# Side-chain swaps in an antibody against an Arachis cystatin

The surface this antibody Fv covers lies on a cystatin domain-containing protein from Arachis. It consists of strands bearing both hydrophobic and positively charged side chains, together with part of a helix and the nearby loops.

Target sequence: MRREYYVFCLLFALFITATMASHKEASGGLIADGLNPIKNLNDPHVVDIAQFAVTEHNKQSAAHLKLVKINNGYTQVVSGGINYSLLLSTFGGLSSRYEAIVFENNSQNSRKLISFRPLHD

Starting heavy and light chains: VH: QVQLQQSGPRLVRPSQTLSLTCAISGDSLSGSEFFVSWIRQSPSRGLEWLGRTLNNDPNWDDYAVSVKSRITVNPDTSRNQFTLQLNSVTPEDTALYYCARQDASDEKLPEVFQYWGQGTLVTVSS VL: QSALTQPASVSGSPGQSITISCTGTSSDVSRLDSISWYQQHPDKAPKVLLYEVSKRASGVSSRFSGSKSGNTASLTISGLQAEDQADYHCSSFVVNGGFVFGGGTKLTVL

Structure prediction before any mutation:
Amino acid sequence: MRREYYVFCLLFALFITATMASHKEASGGLIADGLNPIKNLNDPHVVDIAQFAVTEHNKQSAAHLKLVKINNGYTQVVSGGINYSLLLSTFGGLSSRYEAIVFENNSQNSRKLISFRPLHD
Amino acid sequence: QVQLQQSGPRLVRPSQTLSLTCAISGDSLSGSEFFVSWIRQSPSRGLEWLGRTLNNDPNWDDYAVSVKSRITVNPDTSRNQFTLQLNSVTPEDTALYYCARQDASDEKLPEVFQYWGQGTLVTVSS
Amino acid sequence: QSALTQPASVSGSPGQSITISCTGTSSDVSRLDSISWYQQHPDKAPKVLLYEVSKRASGVSSRFSGSKSGNTASLTISGLQAEDQADYHCSSFVVNGGFVFGGGTKLTVL
């Protein structure tokens, strides 16, 4: 379990860096750091973001996952909004653990599932 | 018919480990996915969920914060048995303990406790 | 002290309808899709009556119905019978918290 968290943190950092490196080539800017740990994973807004990720994934993949808990998470301020990077425990799928990334705009009236993938253990 | 049979001691001394067993019987249990939970009941706290594990994944564990540091729920899928171990008990752990099953099949059943054991009254005292 | 609050007791006469409330004090009630209701007779294990607010478990009489409004879920028992005298518990799944139960409601049939 501790290796799962360490790998999760490392993979999120690499994914965020790779995404920002692609934009850096186009814009000349870098938003590579500023991952802020989510202090309260029980925050209703954070829970709502996690539930959105699962619901959206189920729609896109015809899956039937249910969210059990949020194991860890980070926010990162990006152009136009905030990325939520979450480690989720679920059931009903091929894995019990998933990495989810959700973008929410500054007005908090639009959300997009950026990534939703199983974690290996 | 799925049935849950509980066993274990009725008296445990303070600081010892409470150990209870839940044996599940019925038709065709192979290939089914289900959770087994432990739930206790006392006059002061009512029904209190303690934790659960999945019958086919020994690494799946989910425990109530109040007991997380002291609890283990172990599946033994070869025997269709689940055990509760609660370490370092105190008289506050005196309660009627139940095991309960939730079917985890993908579309048909919700997350409810459909099947319950008969209950085991455990007293923690000297 | 539960996140789900129930009245301690309710009473009714045979043939009447009664309602037992279950009120959430946190975000778990705003997600009422997971609210379940259990009946428990003395010296017996709880038995599920309703799940997902209003869906009846197999073999449960249509006299039992459920609803929600705002942060309150309700169990309604119509055509009250002597056998309905029992304790009633609501329960909800809470993300990050597992399952919570209400404090229970003792129903007395007079």

Numbering runs sequentially along each chain rather than by an antibody scheme, and binder residues are marked heavy or light. Every structure and outcome here comes from computation rather than measurement. Each round alters the working design, the best one so far.

Round 1. Light p.Asn96Gln lengthens a CDR-L3 residue that hydrogen-bonds to target Asn42 and the backbones of Leu41 and Ile70, pairs its main chain with that of target Val68, and rests against Lys69. If this swap is made, the target is predicted to find the binder a looser partner. No reliable pose emerges, but since glutamine keeps the amide, its extra reach is the likely problem.

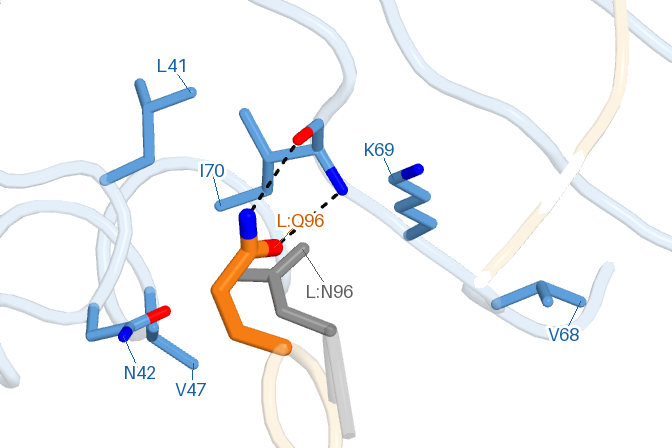
Light p.Asn96Gln, with the old side chain in gray, the new one in orange, and target residues including Leu41, Asn42 and Ile70 in blue. Throughout, dashed lines are the polar contacts of just the one model drawn; the description keeps to bonds found in a majority of the models.

Round 2. Consider light p.Asn96Val, which replaces the same hydrogen-bonding asparagine with a branched hydrocarbon. It greatly worsens predicted binding. The binder cannot be placed with confidence, plausibly because valine's side chain can form none of those bonds.

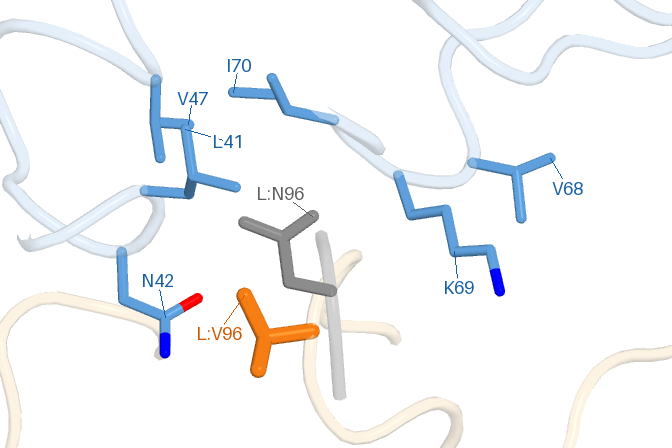
Light p.Asn96Val, laid onto the earlier pose beside target Leu41, Asn42 and Ile70.

Round 3. Light p.Val95Glu puts an acid at the neighboring CDR-L3 position, where valine nestles against target Val47 and Leu67. Modelled binding, given this swap, drops sharply. There is no dependable pose to inspect, though burying a charge against hydrophobic residues is probably costly.

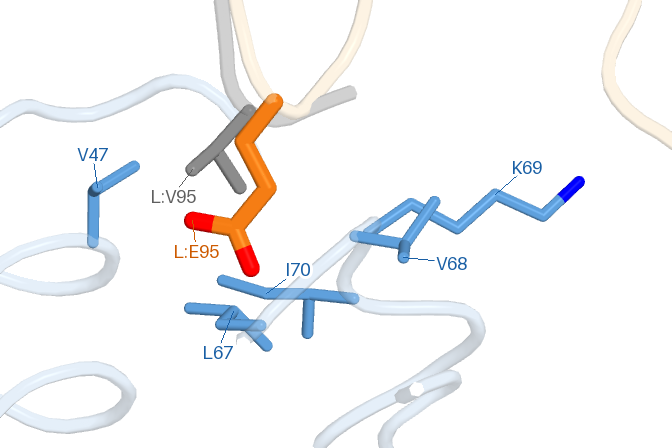
Light p.Val95Glu, superimposed on the earlier pose near target Val47 and Leu67.

Round 4. Light p.Val95Trp offers the same target pair, Val47 and Leu67, a large aromatic ring instead. Predicted affinity turns out far lower. The binder's placement is again uncertain. Taken with the glutamate result, this suggests that the position needs a side chain both nonpolar and compact.

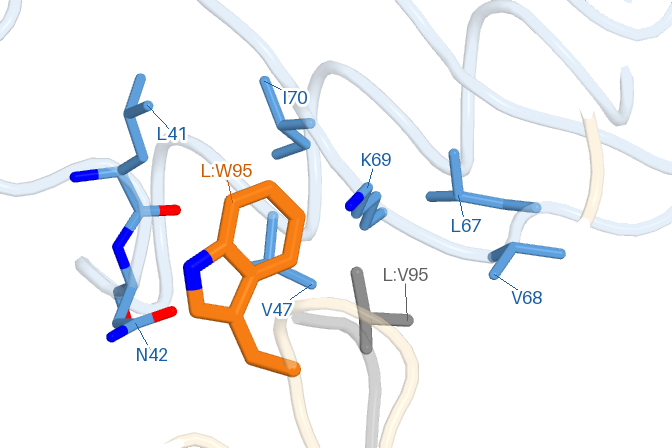
Light p.Val95Trp, laid onto the earlier pose near target Leu41, Val47 and Leu67.

Round 5. Let's talk about heavy p.Pro110Ser together with light p.Val94Lys. The CDR-H3 proline only grazes target Lys66, and the CDR-L3 valine has no lasting target contact. The pair helps predicted binding, and both swaps enter the working design. Heavy Ser110 now lies against target Phe91, while light Lys94 makes no steady contact. Releasing proline's backbone constraint may let the loop settle, but neither swap can be credited alone.

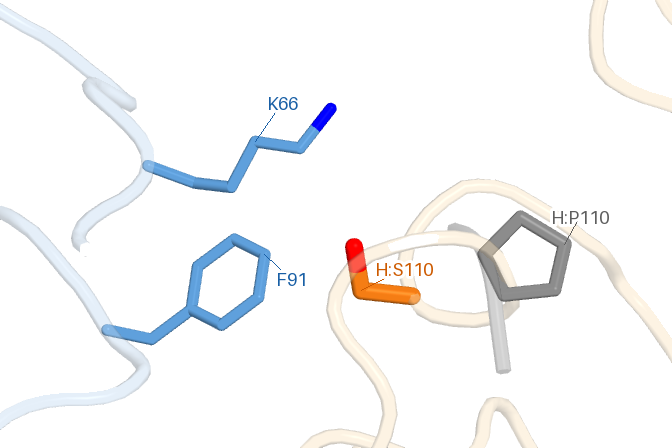
Heavy p.Pro110Ser beside target Lys66 and Phe91, with the old binder laid onto the new pose.

Round 6. Next we look at heavy p.Ala104Gly, which removes a CDR-H3 methyl group from a residue touching target Phe91. The predicted call is reduced binding. Glycine scarcely reaches the ring, and although heavy Glu33 and Leu54 now meet it, they apparently cannot offset the lost packing or added flexibility.

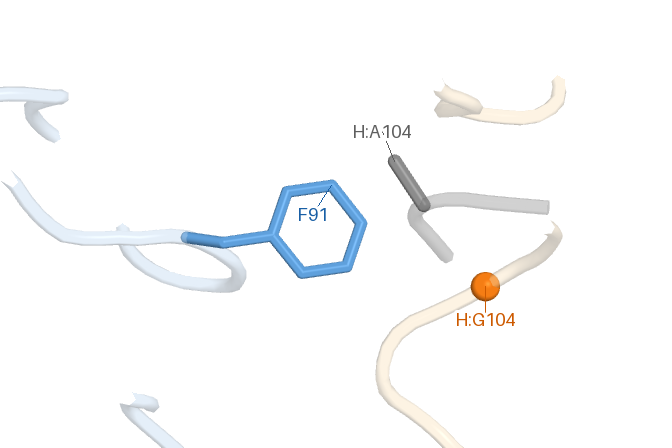
Heavy p.Ala104Gly next to target Phe91.

Round 7. Light p.Asn96Ser puts a shorter polar side chain where asparagine bonds to target Leu41, Asn42 and Ile70. With serine engineered in, the target is expected to find the binder a much looser partner. No trustworthy pose results. Polarity alone seems insufficient, perhaps because a hydroxyl cannot span the partners that the amide reaches.

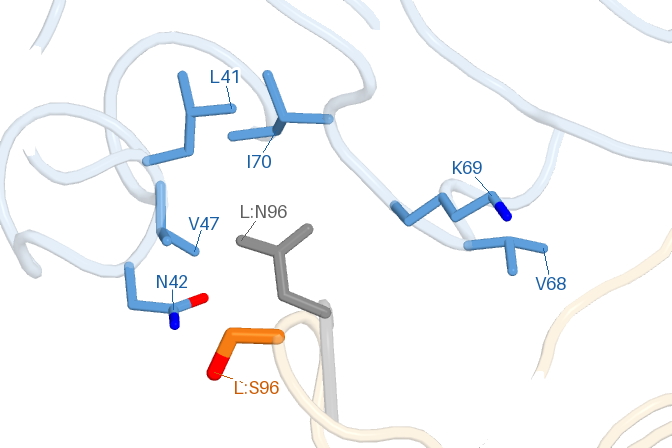
Light p.Asn96Ser, superimposed on the earlier pose near target Leu41, Asn42 and Ile70.

Round 8. Consider heavy p.Arg52Lys with heavy p.Asp57Gly, both in CDR-H2, where the arginine brushes target Val68 and the aspartate hydrogen-bonds to target Ser96. Together they worsen computed binding severely. The pose is unresolved. Losing the aspartate's bond and loosening the loop could contribute, but the two swaps cannot be separated here.

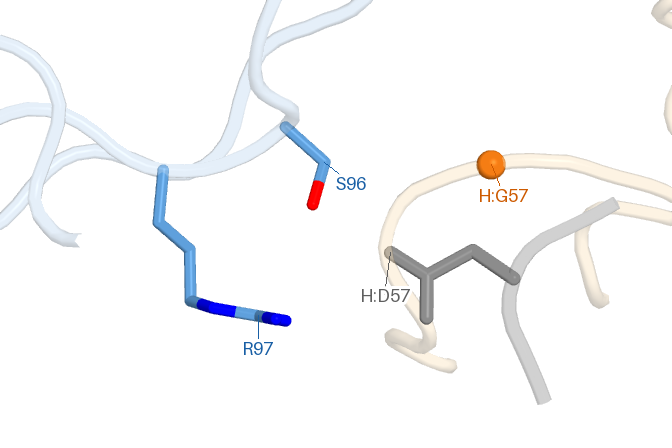
Heavy p.Asp57Gly, laid onto the earlier pose beside target Ser96 and Arg97.

Round 9. Heavy p.Asn59Trp enlarges a CDR-H2 residue in faint contact with target Arg97. Predicted binding, given this swap, falls. The tryptophan lies against target Tyr5, Asn71, Leu87, Ser89 and Arg97, hydrogen-bonding to Ser89 and, through its backbone, to Asn71. However, the binder shifts, and light Asn96 loses its main-chain bond to target Val68 and its contact with Lys69. The new contacts seem to come at the expense of more valuable ones.

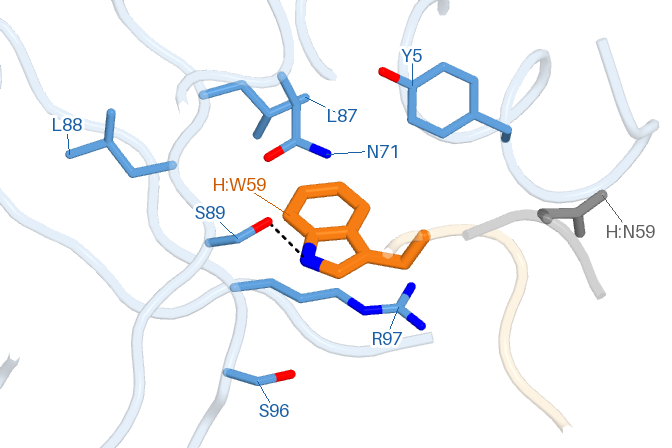
Heavy p.Asn59Trp among target Tyr5, Asn71, Leu87, Ser89 and Arg97, with the old binder laid onto the new pose.

Round 10. Heavy p.Glu111Asp shortens a CDR-H3 acid that, in the working design, forms a salt bridge with target Lys66. Computed affinity turns out higher, and the swap is kept. Aspartate makes the same bridge, so the contacts do not explain the gain. One possibility is that a shorter side chain gives up less freedom on binding.

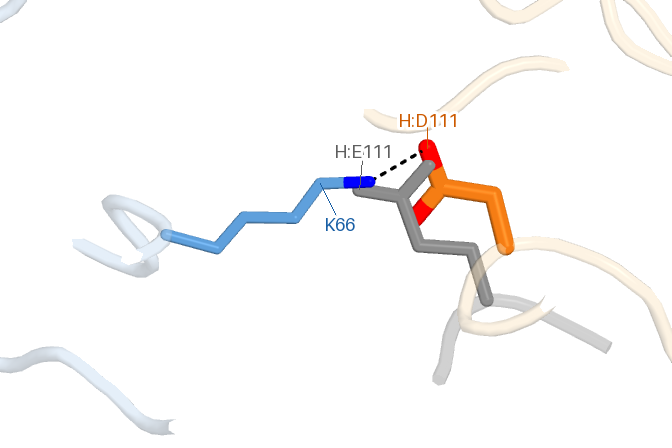
Heavy p.Glu111Asp beside target Lys66.

Round 11. Let's turn to light p.Gly97Tyr, at a CDR-L3 glycine with no consistent target contact. It helps predicted binding greatly and joins the working design. The tyrosine both rests against target Asn42 and hydrogen-bonds to it. Elsewhere, heavy Glu107 gains a backbone hydrogen bond to target Lys66, while heavy Trp60 leaves target Val68. A ring with a polar tip probably suits this target loop, extending the patch that light Asn96 already holds.

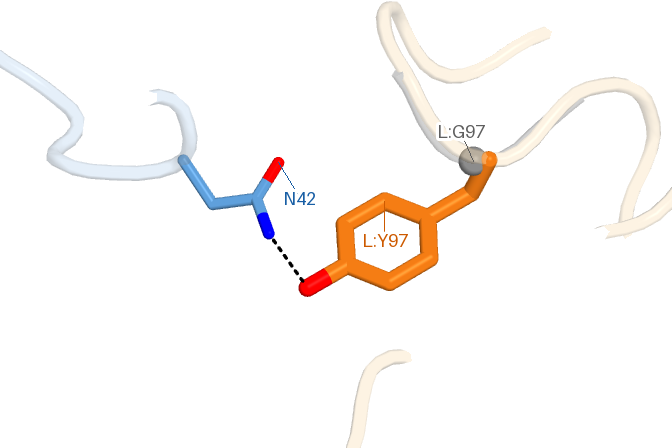
Light p.Gly97Tyr beside target Asn42.

Round 12. We now look at heavy p.Arg52Lys alone, where arginine lightly touches target Val68 and Phe91. The prediction is reduced binding. Lysine keeps no steady target contact. Heavy Trp60 loses its bond to the backbone of target Thr90 and meets target Ser96, while heavy Asp62 trades contact with target Val68 for a salt bridge to Lys69. Arginine may therefore position its neighbors in a way that charge alone cannot.

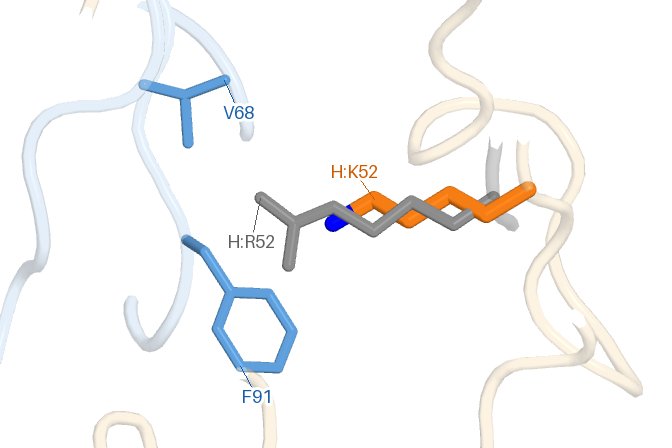
Heavy p.Arg52Lys near target Val68 and Phe91.

Round 13. Heavy p.Trp60Leu replaces the CDR-H2 indole that hydrogen-bonds to the backbone of target Thr90 and leans on Phe91. If leucine goes in, the target is predicted to find the binder a looser partner. Leucine only skims target Val68, Thr90 and Phe91. Although hydrophobic, it lacks the indole's breadth and hydrogen-bond donor, which likely accounts for the difference.

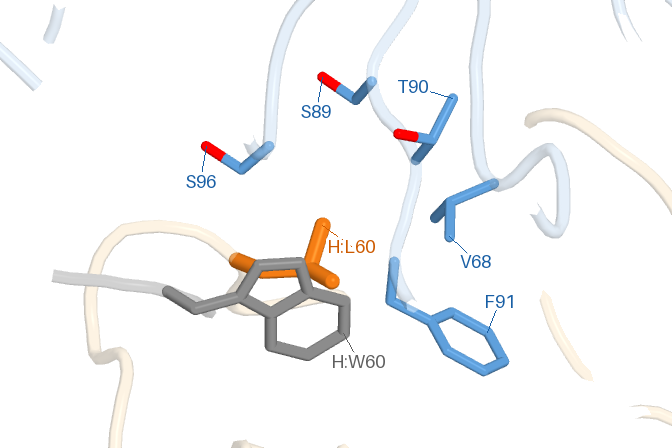
Heavy p.Trp60Leu near target Val68, Thr90 and Phe91.

Round 14. Consider heavy p.Phe35Ser with light p.Asn96Glu. The CDR-H1 phenylalanine sits against target Phe91, and the asparagine bonds to target Leu41, Asn42, Val68 and Ile70. The combination makes modelled binding far worse. No convincing pose is found. Removing an aromatic contact and bringing an acid near backbone carbonyls could each hurt, but their shares are unknown.

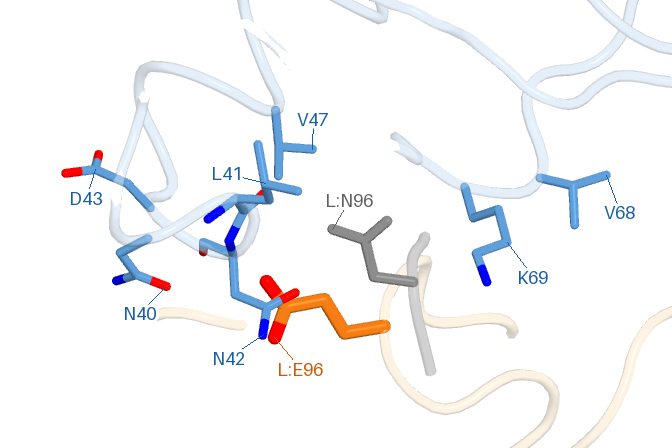
Light p.Asn96Glu, laid onto the earlier pose near target Leu41, Asn42, Asp43 and Val68.

Round 15. Heavy p.Arg52Leu comes with light p.Tyr97Lys, replacing the arginine that grazes target Val68 and Phe91 and the tyrosine bonded to target Asn42. Expected binding, given both swaps, drops steeply. The leucine has no stable target contact, and the lysine hardly reaches Asn42. Heavy Asp62 also loses target Val68, and heavy Glu107 its bond to target Lys66. Earlier rounds suggest that both swaps may contribute.

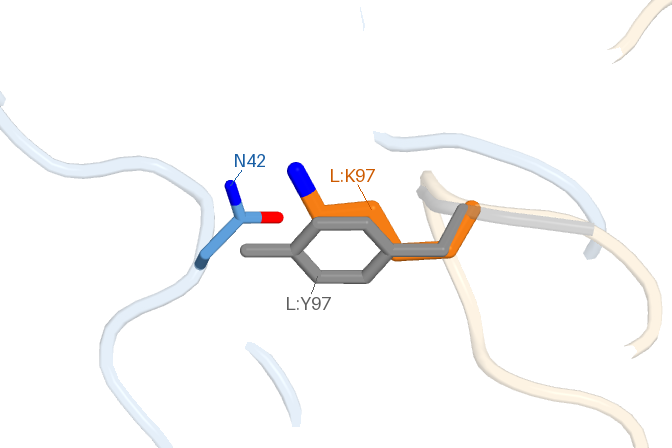
Light p.Tyr97Lys beside target Asn42.

Round 16. Light p.Phe93Ile exchanges a CDR-L3 ring resting on target Val68 for a smaller, branched side chain. Predicted affinity turns out much lower. Isoleucine keeps no hold on the target, and the pose moves, separating heavy Trp60 from target Phe91 and heavy Asp62 from target Val68. A hydrogen bond from heavy Ser110 to target Lys66 also breaks. The ring may thus help seat both chains.

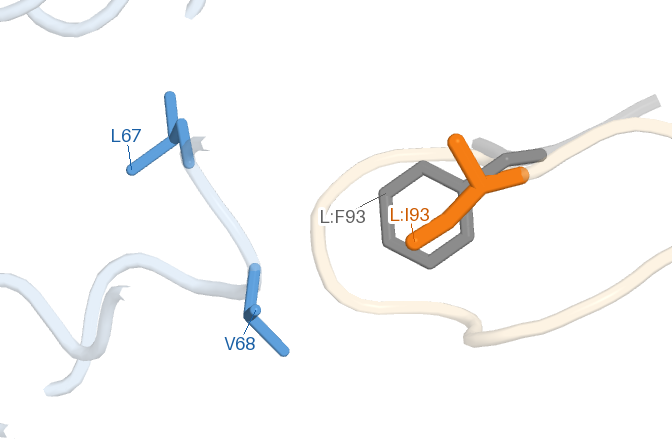
Light p.Phe93Ile near target Leu67 and Val68.

The best design overall is the working design from round 11, carrying heavy p.Pro110Ser and p.Glu111Asp with light p.Val94Lys and p.Gly97Tyr. It is predicted to bind far better than the start, and its interface is modelled with confidence.

Final sequences: VH: QVQLQQSGPRLVRPSQTLSLTCAISGDSLSGSEFFVSWIRQSPSRGLEWLGRTLNNDPNWDDYAVSVKSRITVNPDTSRNQFTLQLNSVTPEDTALYYCARQDASDEKLSDVFQYWGQGTLVTVSS VL: QSALTQPASVSGSPGQSITISCTGTSSDVSRLDSISWYQQHPDKAPKVLLYEVSKRASGVSSRFSGSKSGNTASLTISGLQAEDQADYHCSSFKVNYGFVFGGGTKLTVL

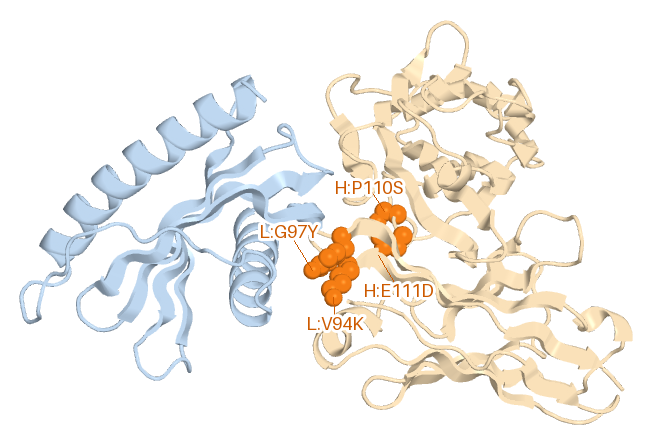
The whole final complex, with the target in pale blue, the binder in pale orange, and side chains that differ from the start as orange spheres.

So what does this target want? On the light chain, the predictions favor a closely fitted CDR-L3: aromatic Phe93 on target Val68, compact hydrophobic Val95 against target Val47 and Leu67, and the ring of Tyr97 at target Asn42. Light Asn96 supplies a short amide for target Leu41, Asn42 and Ile70, and no replacement tried matches it.

On the heavy chain, they favor surrounding target Phe91 with aromatic Phe35 and Trp60 and small Ala104, and meeting target Lys66 with the short acid Asp111. Heavy Ser110 reaches both target residues, though the evidence for it, as for heavy Phe35, comes from paired swaps. Heavy Arg52 is worth keeping despite its slight direct contact.

The predictions argue against charge or bulk at light 95, against shrinking the contacting aromatics, and against glycine at heavy 104. They also disfavor tryptophan at heavy 59, where added contacts come with a weaker modelled grip of light Asn96 on the target strand.